A phenylalanine on a strand of the target, a bacterial GCN5-related N-acetyltransferase, offered a binder both an aromatic ring to lean on and a backbone to hydrogen bond with.

Target sequence: MILETERLFLREMTPEDADALALVLSDPESMKFYPHPFSREEVENWIKWNQGNYEKYGFGLWAVCLKESGEMIGDCGITMQQVENDFFPEIGYHLRKEFRGEGYATEAAKACAEFAKTRGMKKIISYMKSDNLPSRHVAERNGMKFAKAFTKTVMGKVVEDEVLYMKDL

Starting minibinder, 64 residues: MLSLREQVEAFIREYRRILSQFDADFTPDAIIEAVREVLGEDAEGQELSESELFRALLKKAAER

Structure prediction before any mutation:
């Protein structure tokens, strides 16, 4: 267990989480703001990438689990992301659609912001497509402010309508 | 084999944009001290991974 909140715990991903992660990352509706939903290979690579992040930095995207049942409902965490010519720690979140509207993404993201502060990070960001209103609302509820629109390559595709939210810690 | 200082200087050149996001001293001397604190005095004789260097520095950032 890396982080604990009122209703959630966040833990490191393992390869055994691939089925649970696919319920969000391979779901076309959940991934509609991304170039495409993840294939099974992409889900497995996501887990490996985050395991590398844990080793390199001591953080990454974590499995978000309900305390009551232990069920994994998505991921949330911190990864180092390039924005134009700079790098920032970014809070990312992807929850299964069945668990949206309950404040879980905001709850997890706030815990990640506190973790970032304790680890000496100067700023945190989140970025998403401009029409991804739910994700923008989570960033706003996490105290972030809109900073700019920008272009970023996401999953091998150039996305020209990304928006950046930022918060000083 | 590069010296500890040479390894640290190469690390700073490679990762300056990431390191600048942490409230930590990333001068060569500061990172060398952090490495010795985490890995011990034997660090001088080792080829250090980037993960070892990051964890030493980020531990110091967390202490501030």
């Amino acid at each position: 267990m890396i982080l604990e909140t009122e209703r959630l715990f966040l833990r490191e991903m393992t390869p055994e989480d691939a089925d649970a992660l696919a319920l969000v990352l391979s779901d076309p509706e959940s991934m509609k703001f991304y170039p495409h939903p993840f294939s099974r290979e992409e889900v497995e690579n996501w887990i490996k990438w985050n395991q590398g992040n844990y080793e390199k930095y001591g953080f990454g995207l974590w499995a978000v689990c309900l305390k009551e049942s232990g069920e994994m409902i998505g991921d949330c965490g911190i990864t180092m992301q390039q924005v134009e010519n700079d790098f920032f720690p970014e809070i990312g979140y992807h929850l299964r659609k069945e668990f949206r509207g309950e404040g879980y993404a905001t709850e997890a993201a706030k815990a990640c912001a506190e973790f970032a502060k304790t680890r000496g990070m100067k700023k945190i960001i989140s970025y998403m497509k401009s029409d991804n209103l739910p994700s923008r609302h989570v960033a706003e509820r996490n105290g972030m402010k809109f900073a700019k629109a920008f272009t970023k390559t996401v999953m091998g595709k150039v996305v020209e309508d990304e928006v950046l939210y930022m918060k000083d810690l | 084999m590069l010296s500890l200082r040479e390894q640290v200087e190469a690390f700073i050149r490679e990762y300056r944009r990431i390191l600048s996001q942490f409230d930590a001293d990333f001068t060569p001397d500061a990172i060398i001290e952090a490495v010795r604190e985490v890995l011990g005095e034997d660090a001088e004789g080792q080829e250090l991974s980037e993960s070892e260097l990051f964890r030493a520095l980020l531990k110091k950032a967390a202490e501030r």

That phenylalanine, target F87, met R17, I18 and Q21 of the binder's first helix. The following loop lay against target F59, M80, G120 and M121, and the fourth helix faced target E55, K56, Y57 and R119. All structures and binding outcomes here were computed, not measured. Each variant was built on the best design so far, called the reference.

## Variant 1: loop and fourth helix

F22->Y, D23->I, E50->I and S51->T came first. F22 had nestled against target F59, M80 and M121, and D23 had paired backbones with target G120. E50 had formed a salt bridge with target K56, while S51 touched target E55.

The variant scored far below the starting design. It could not be placed reliably, leaving the cause unresolved.

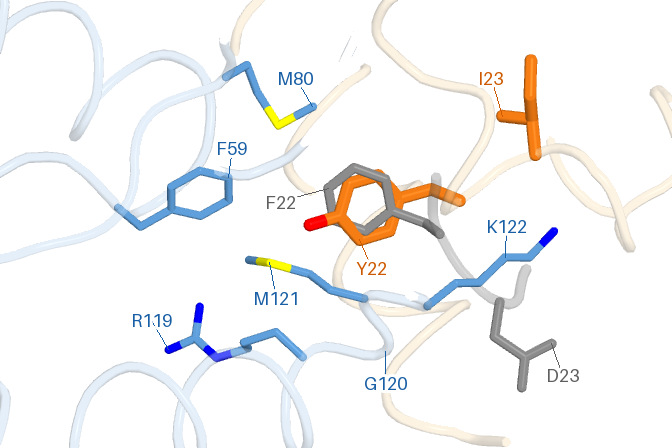
F22->Y and D23->I are overlaid on the reference pose near target F59, M80 and G120, with old side chains gray, new ones orange and target residues blue. Only one of the repeated predictions is pictured each time, with dashes for its possible hydrogen bonds; the description keeps to bonds found in a majority of the models.

## Variant 2: moving charges

D23->R changed the loop residue bonded to target G120. In the fourth helix, S51->A and R55->F replaced residues that respectively touched and grazed target E55.

Predicted binding was stronger, and this became the reference. R23 kept the backbone bond, lay against target G120 and K122, and hydrogen bonded to the backbone of target L169. A51 and F55 made little contact, suggesting that arginine's reach helped, although this variant did not isolate it.

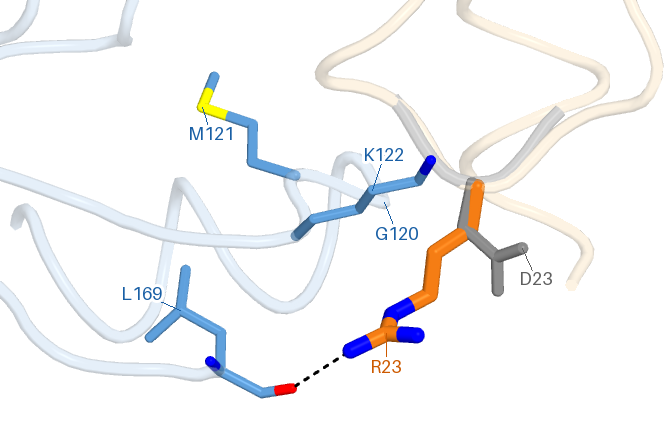
D23->R is shown with target G120, M121, K122 and L169.

## Variant 3: histidine and proline

Q21->H, R23->P, E50->D and A61->L were combined. Q21 had bonded to the backbones of target F87 and K122, and R23 to those of target G120 and L169. E50 had paired with target K56, and A61 had brushed target R119.

The set was predicted to be severely damaging, and no dependable pose emerged. Proline lacks a backbone amide hydrogen and may have disrupted the loop's pairing.

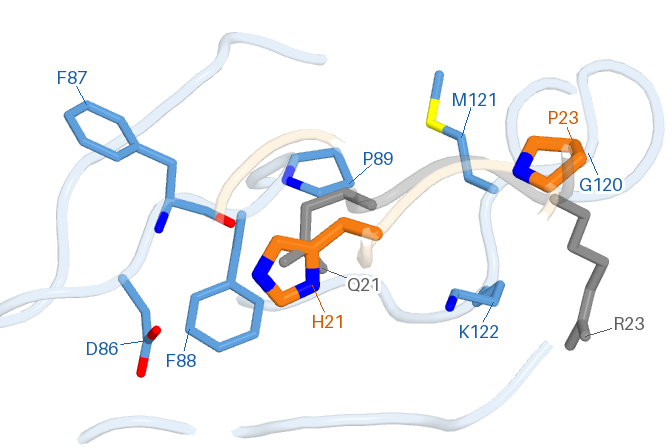
Q21->H and R23->P appear beside target F87, G120 and K122.

## Variant 4: small chemical differences

S20->A, E50->D and F54->Y altered, respectively, a residue bonded through its backbone to target K122, the partner of target K56, and a ring resting on target K56 and Y57.

Predicted binding was much weaker. Without a trustworthy pose, no single replacement could be blamed.

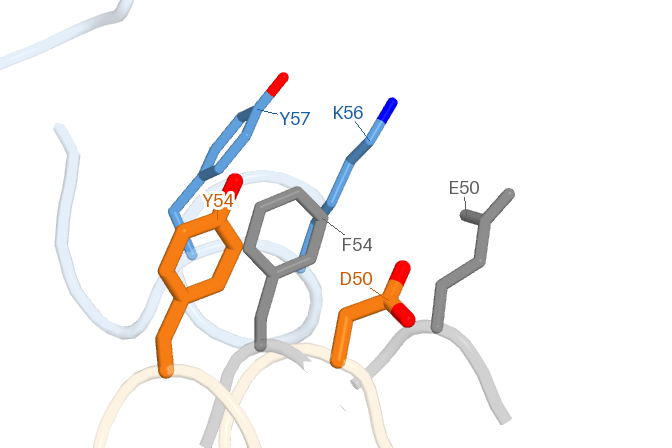
F54->Y and E50->D are drawn with target K56 and Y57.

## Variant 5: a leucine isomer

L57->I changed a fourth-helix residue with no persistent target contact.

It scored above the reference and was carried forward. I57 also stayed clear of the target, so contacts did not explain the gain.

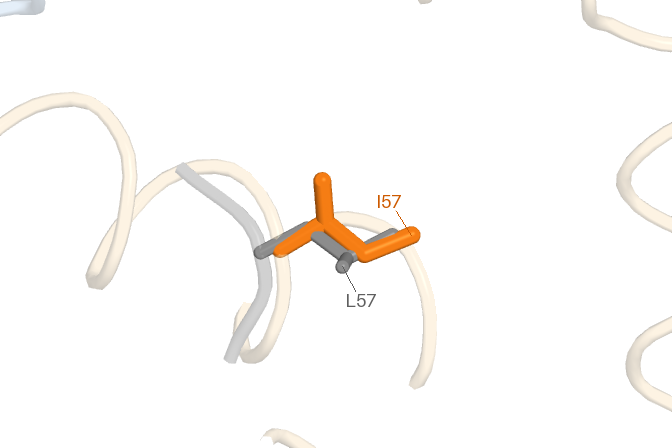
L57->I is shown with no target residue close enough to draw.

## Variant 6: glutamate in the first helix

Y15->E replaced a tyrosine that lay against target K56 and hydrogen bonded to it.

The replacement was predicted to be damaging. E15 only grazed the lysine, and R23 lost its packing with target G120, although E50 gained packing with target K56. Here an opposite charge apparently could not substitute for the ring.

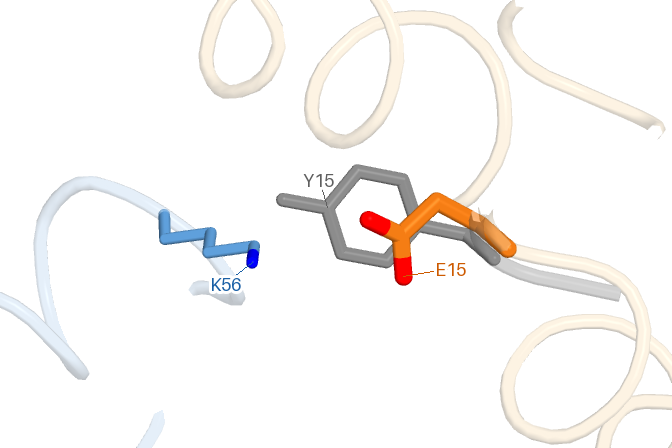
Y15->E appears beside target K56.

## Variant 7: both contacting helices

R17->S, E50->M and F54->L came together. R17 had covered target F87 and bonded to the backbone of target N85, while E50 and F54 engaged target K56.

This variant fell far below the reference. L54 retained its contacts, but S17 scarcely reached target F87 and M50 disengaged. Losing both the hydrogen bond and the salt bridge probably contributed.

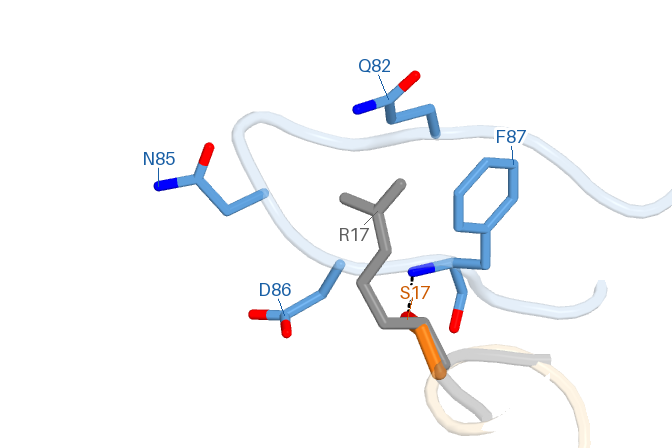
R17->S is drawn with target Q82, N85, D86 and F87.

## Variant 8: aspartate in the loop

R23->D restored the starting residue where arginine had reached target G120, K122 and L169.

Much weaker binding was predicted. D23 kept the backbone pairing and touched target K122, but lost the packing with target G120 and the bond to target L169. Binder Y15 also let go of target K56. This lone reversal supported arginine's role in variant 2, plausibly through its length and hydrogen bond donors.

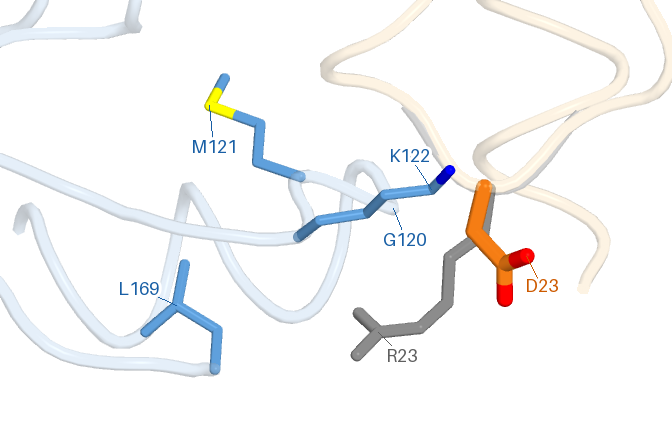
R23->D is shown near target G120, K122 and L169.

## Variant 9: rearranging aromatics

I18->F and F22->E accompanied E50->V and F54->Y. I18 had touched target Y57, M80 and F87, F22 had touched target F59 and M121, and the other two had met target K56.

The variant scored far lower and had no reliable pose. Placing a charge among nonpolar neighbors at binder position 22 was one plausible cause.

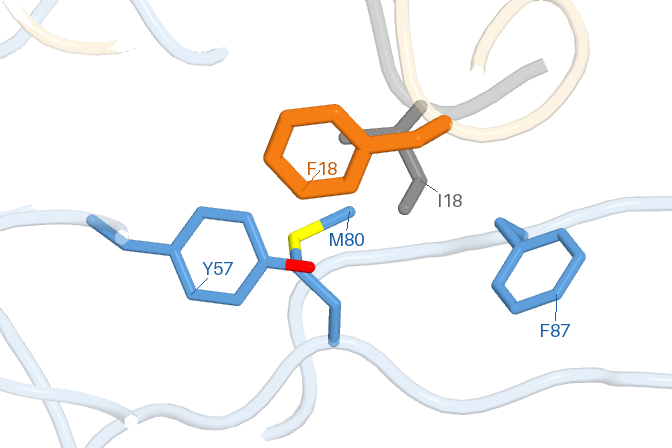
I18->F is overlaid on the reference pose near target Y57, M80 and F87.

## Variant 10: acid to amide

E50->N replaced the glutamate paired with target K56.

Predicted binding weakened. The shorter, neutral N50 made no lasting contact, and packing by I18 and R23 diminished, suggesting that the salt bridge helped seat this reference.

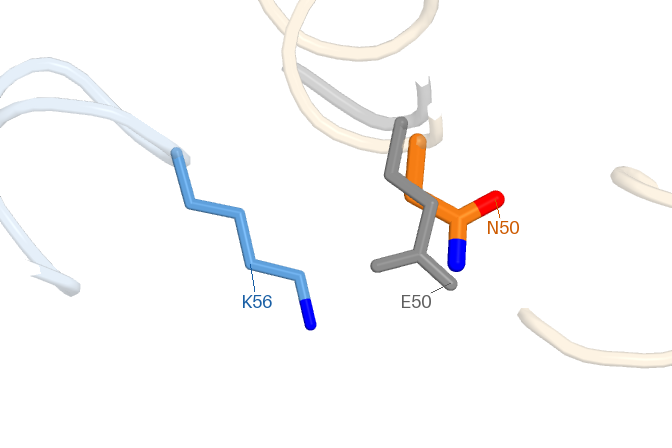
E50->N appears with target K56.

## Variant 11: three regions

R17->Y, F22->L and E50->D changed the respective partners of target N85 and F87, target F59 and M121, and target K56.

Together they were predicted to be very damaging. The binder's placement was uncertain, so contacts offered no explanation.

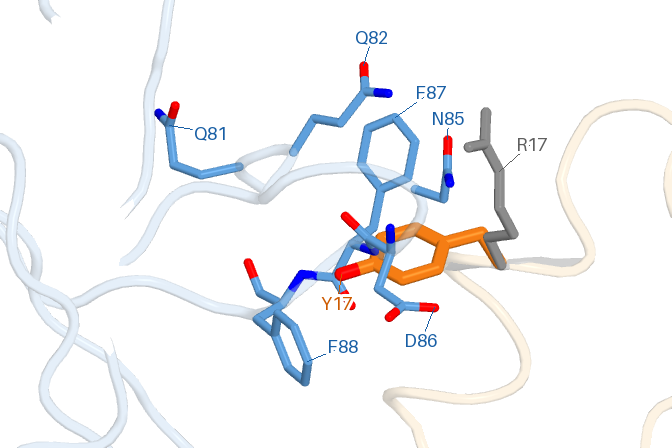
R17->Y is overlaid on the reference pose near target N85 and F87.

## Variant 12: hydroxyls and bulk

S20->A and F54->Y returned, now with A61->I. S20 had bonded to target K122, F54 had rested on target K56 and Y57, and A61 had skimmed target R119 and G120.

The combination scored far below the reference. A20 and Y54 kept their contacts and I61 reached target R119, but Y15 lost target K56 and I18 lost target Y57. The added hydroxyl may have shifted nearby packing, though it was never tested alone.

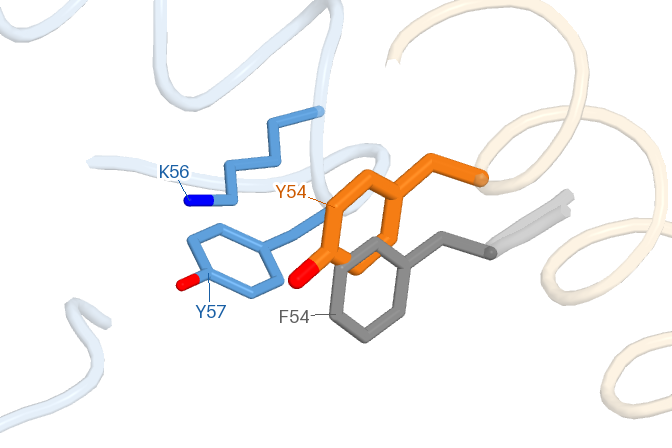
F54->Y is shown against target K56 and Y57.

## Variant 13: valine and added acids

I18->V shortened a partner of target Y57, M80 and F87, and R23->D replaced the arginine reaching target L169. G45->D lay off the interface in the third helix, while A51->S changed a neighbor of target E55.

Predicted binding dropped sharply. V18 no longer reached target Y57, nor D23 target L169. Given variant 8, the aspartate might have sufficed to cause the drop.

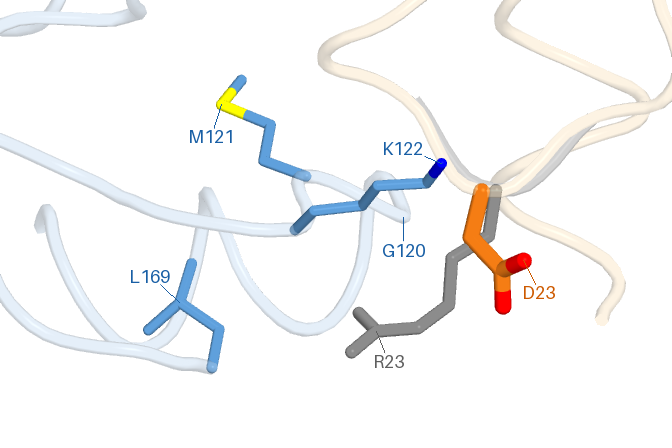
R23->D is drawn with target G120, M121, K122 and L169.

## Variant 14: first helix and loop

Y15->F, I18->M, F22->N and R23->I replaced residues whose partners included target K56, F87, F59 and L169, respectively.

The set was predicted to be highly damaging, with no credible pose. Both loop replacements were suspects, since they removed a nonpolar ring and arginine's hydrogen bond donors.

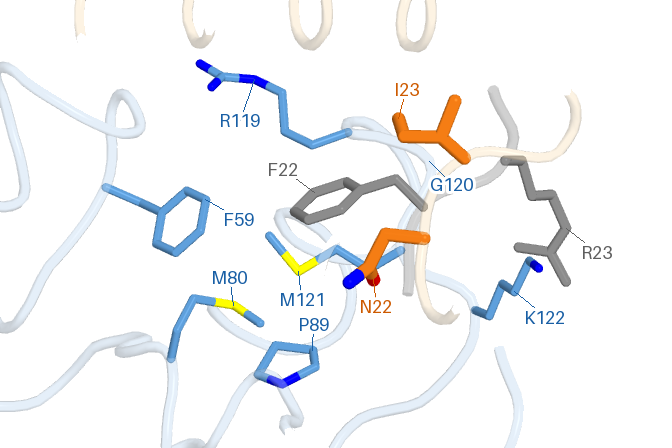
F22->N and R23->I are overlaid on the reference pose near target F59, G120 and M121.

## Variant 15: proline at position 15

Y15->P replaced the tyrosine bonded to target K56.

It scored far below the reference and could not be positioned with confidence. Beyond removing that contact, proline probably distorted the first helix.

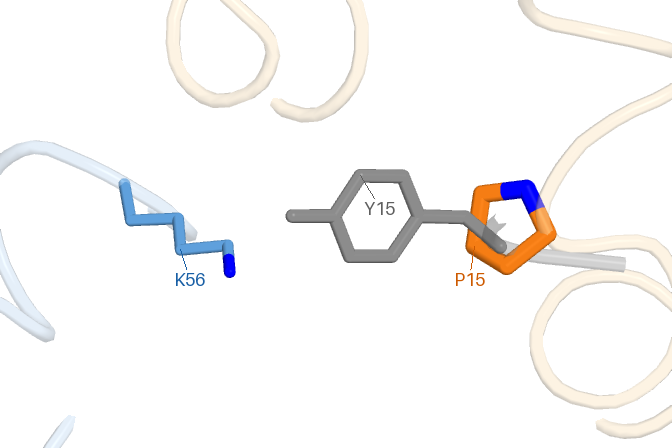
Y15->P appears near target K56.

## Variant 16: glutamate and nonpolar residues

Y15->E was joined by L53->I, L58->F and A61->I in the fourth helix. Y15 had held target K56, L53 had no stable partner, L58 had touched target Y57, and A61 had brushed target R119 and G120.

The combination was predicted to be advantageous and became the reference. E15 left the interface and I18 lost target Y57, but F58 lay against that tyrosine, I61 met target R119, and binder F55 gained a backbone bond with target K56. Since Y15->E alone had scored lower, a closer fit of the fourth helix probably compensated.

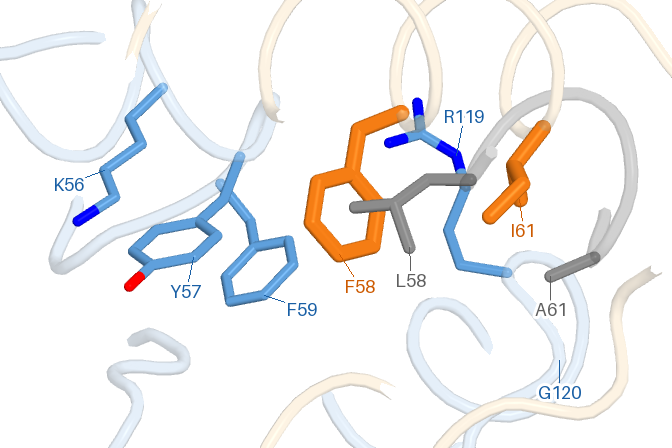
L58->F and A61->I are shown with target K56, Y57 and R119.

## Variant 17: glutamine in the loop

F22->Q replaced the ring lodged against target F59, M80 and M121.

Predicted binding was far weaker, and no convincing pose remained. A polar amide presumably suited this nonpolar patch poorly.

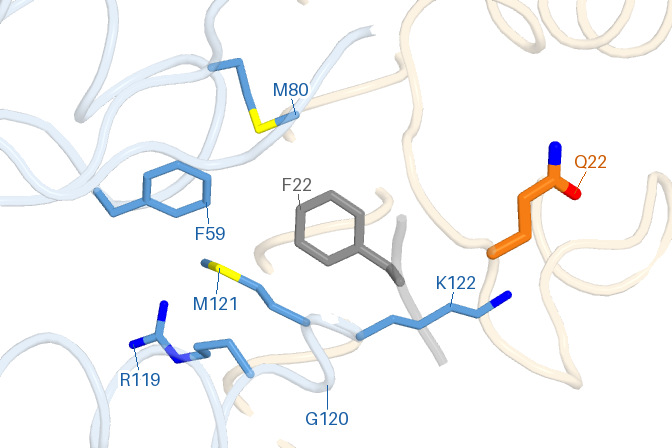
F22->Q is overlaid on the reference pose near target F59, M80 and M121.

## What the predictions favored

Variant 16 was the best design and scored far above the start, carrying Y15->E, D23->R, S51->A, L53->I, R55->F, L57->I, L58->F and A61->I.

Final sequence: MLSLREQVEAFIREERRILSQFRADFTPDAIIEAVREVLGEDAEGQELSEAEIFFAIFKKIAER

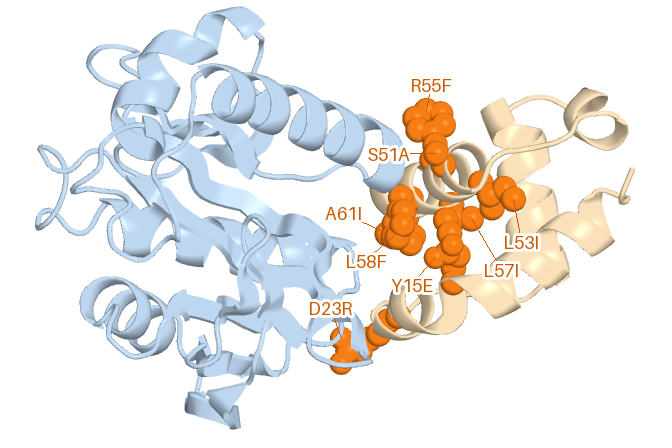
The final complex shows the target in pale blue and the binder in pale orange, with changed side chains as orange spheres.

The predictions favored a binder loop with phenylalanine at 22, against target F59, M80 and M121, and arginine at 23, reaching the backbone of target L169. Around target F87, the best design retained nonpolar I18 and the long hydrogen bonding side chains R17 and Q21, although none was varied alone. Its fourth helix presented aromatic F54 and F58 to target Y57, and aliphatic I61 and A62 to target R119. Away from the interface, isoleucine was preferred to leucine at binder position 57.

The predictions argued against a polar residue at binder position 22, aspartate at 23 and proline at 15. Tyrosine at 54 appeared only in low-scoring combinations. Replacing Y15 or E50 alone weakened predicted binding, yet neither held target K56 in the final complex, so giving up those contacts seemed tolerable only when the fourth helix gained others.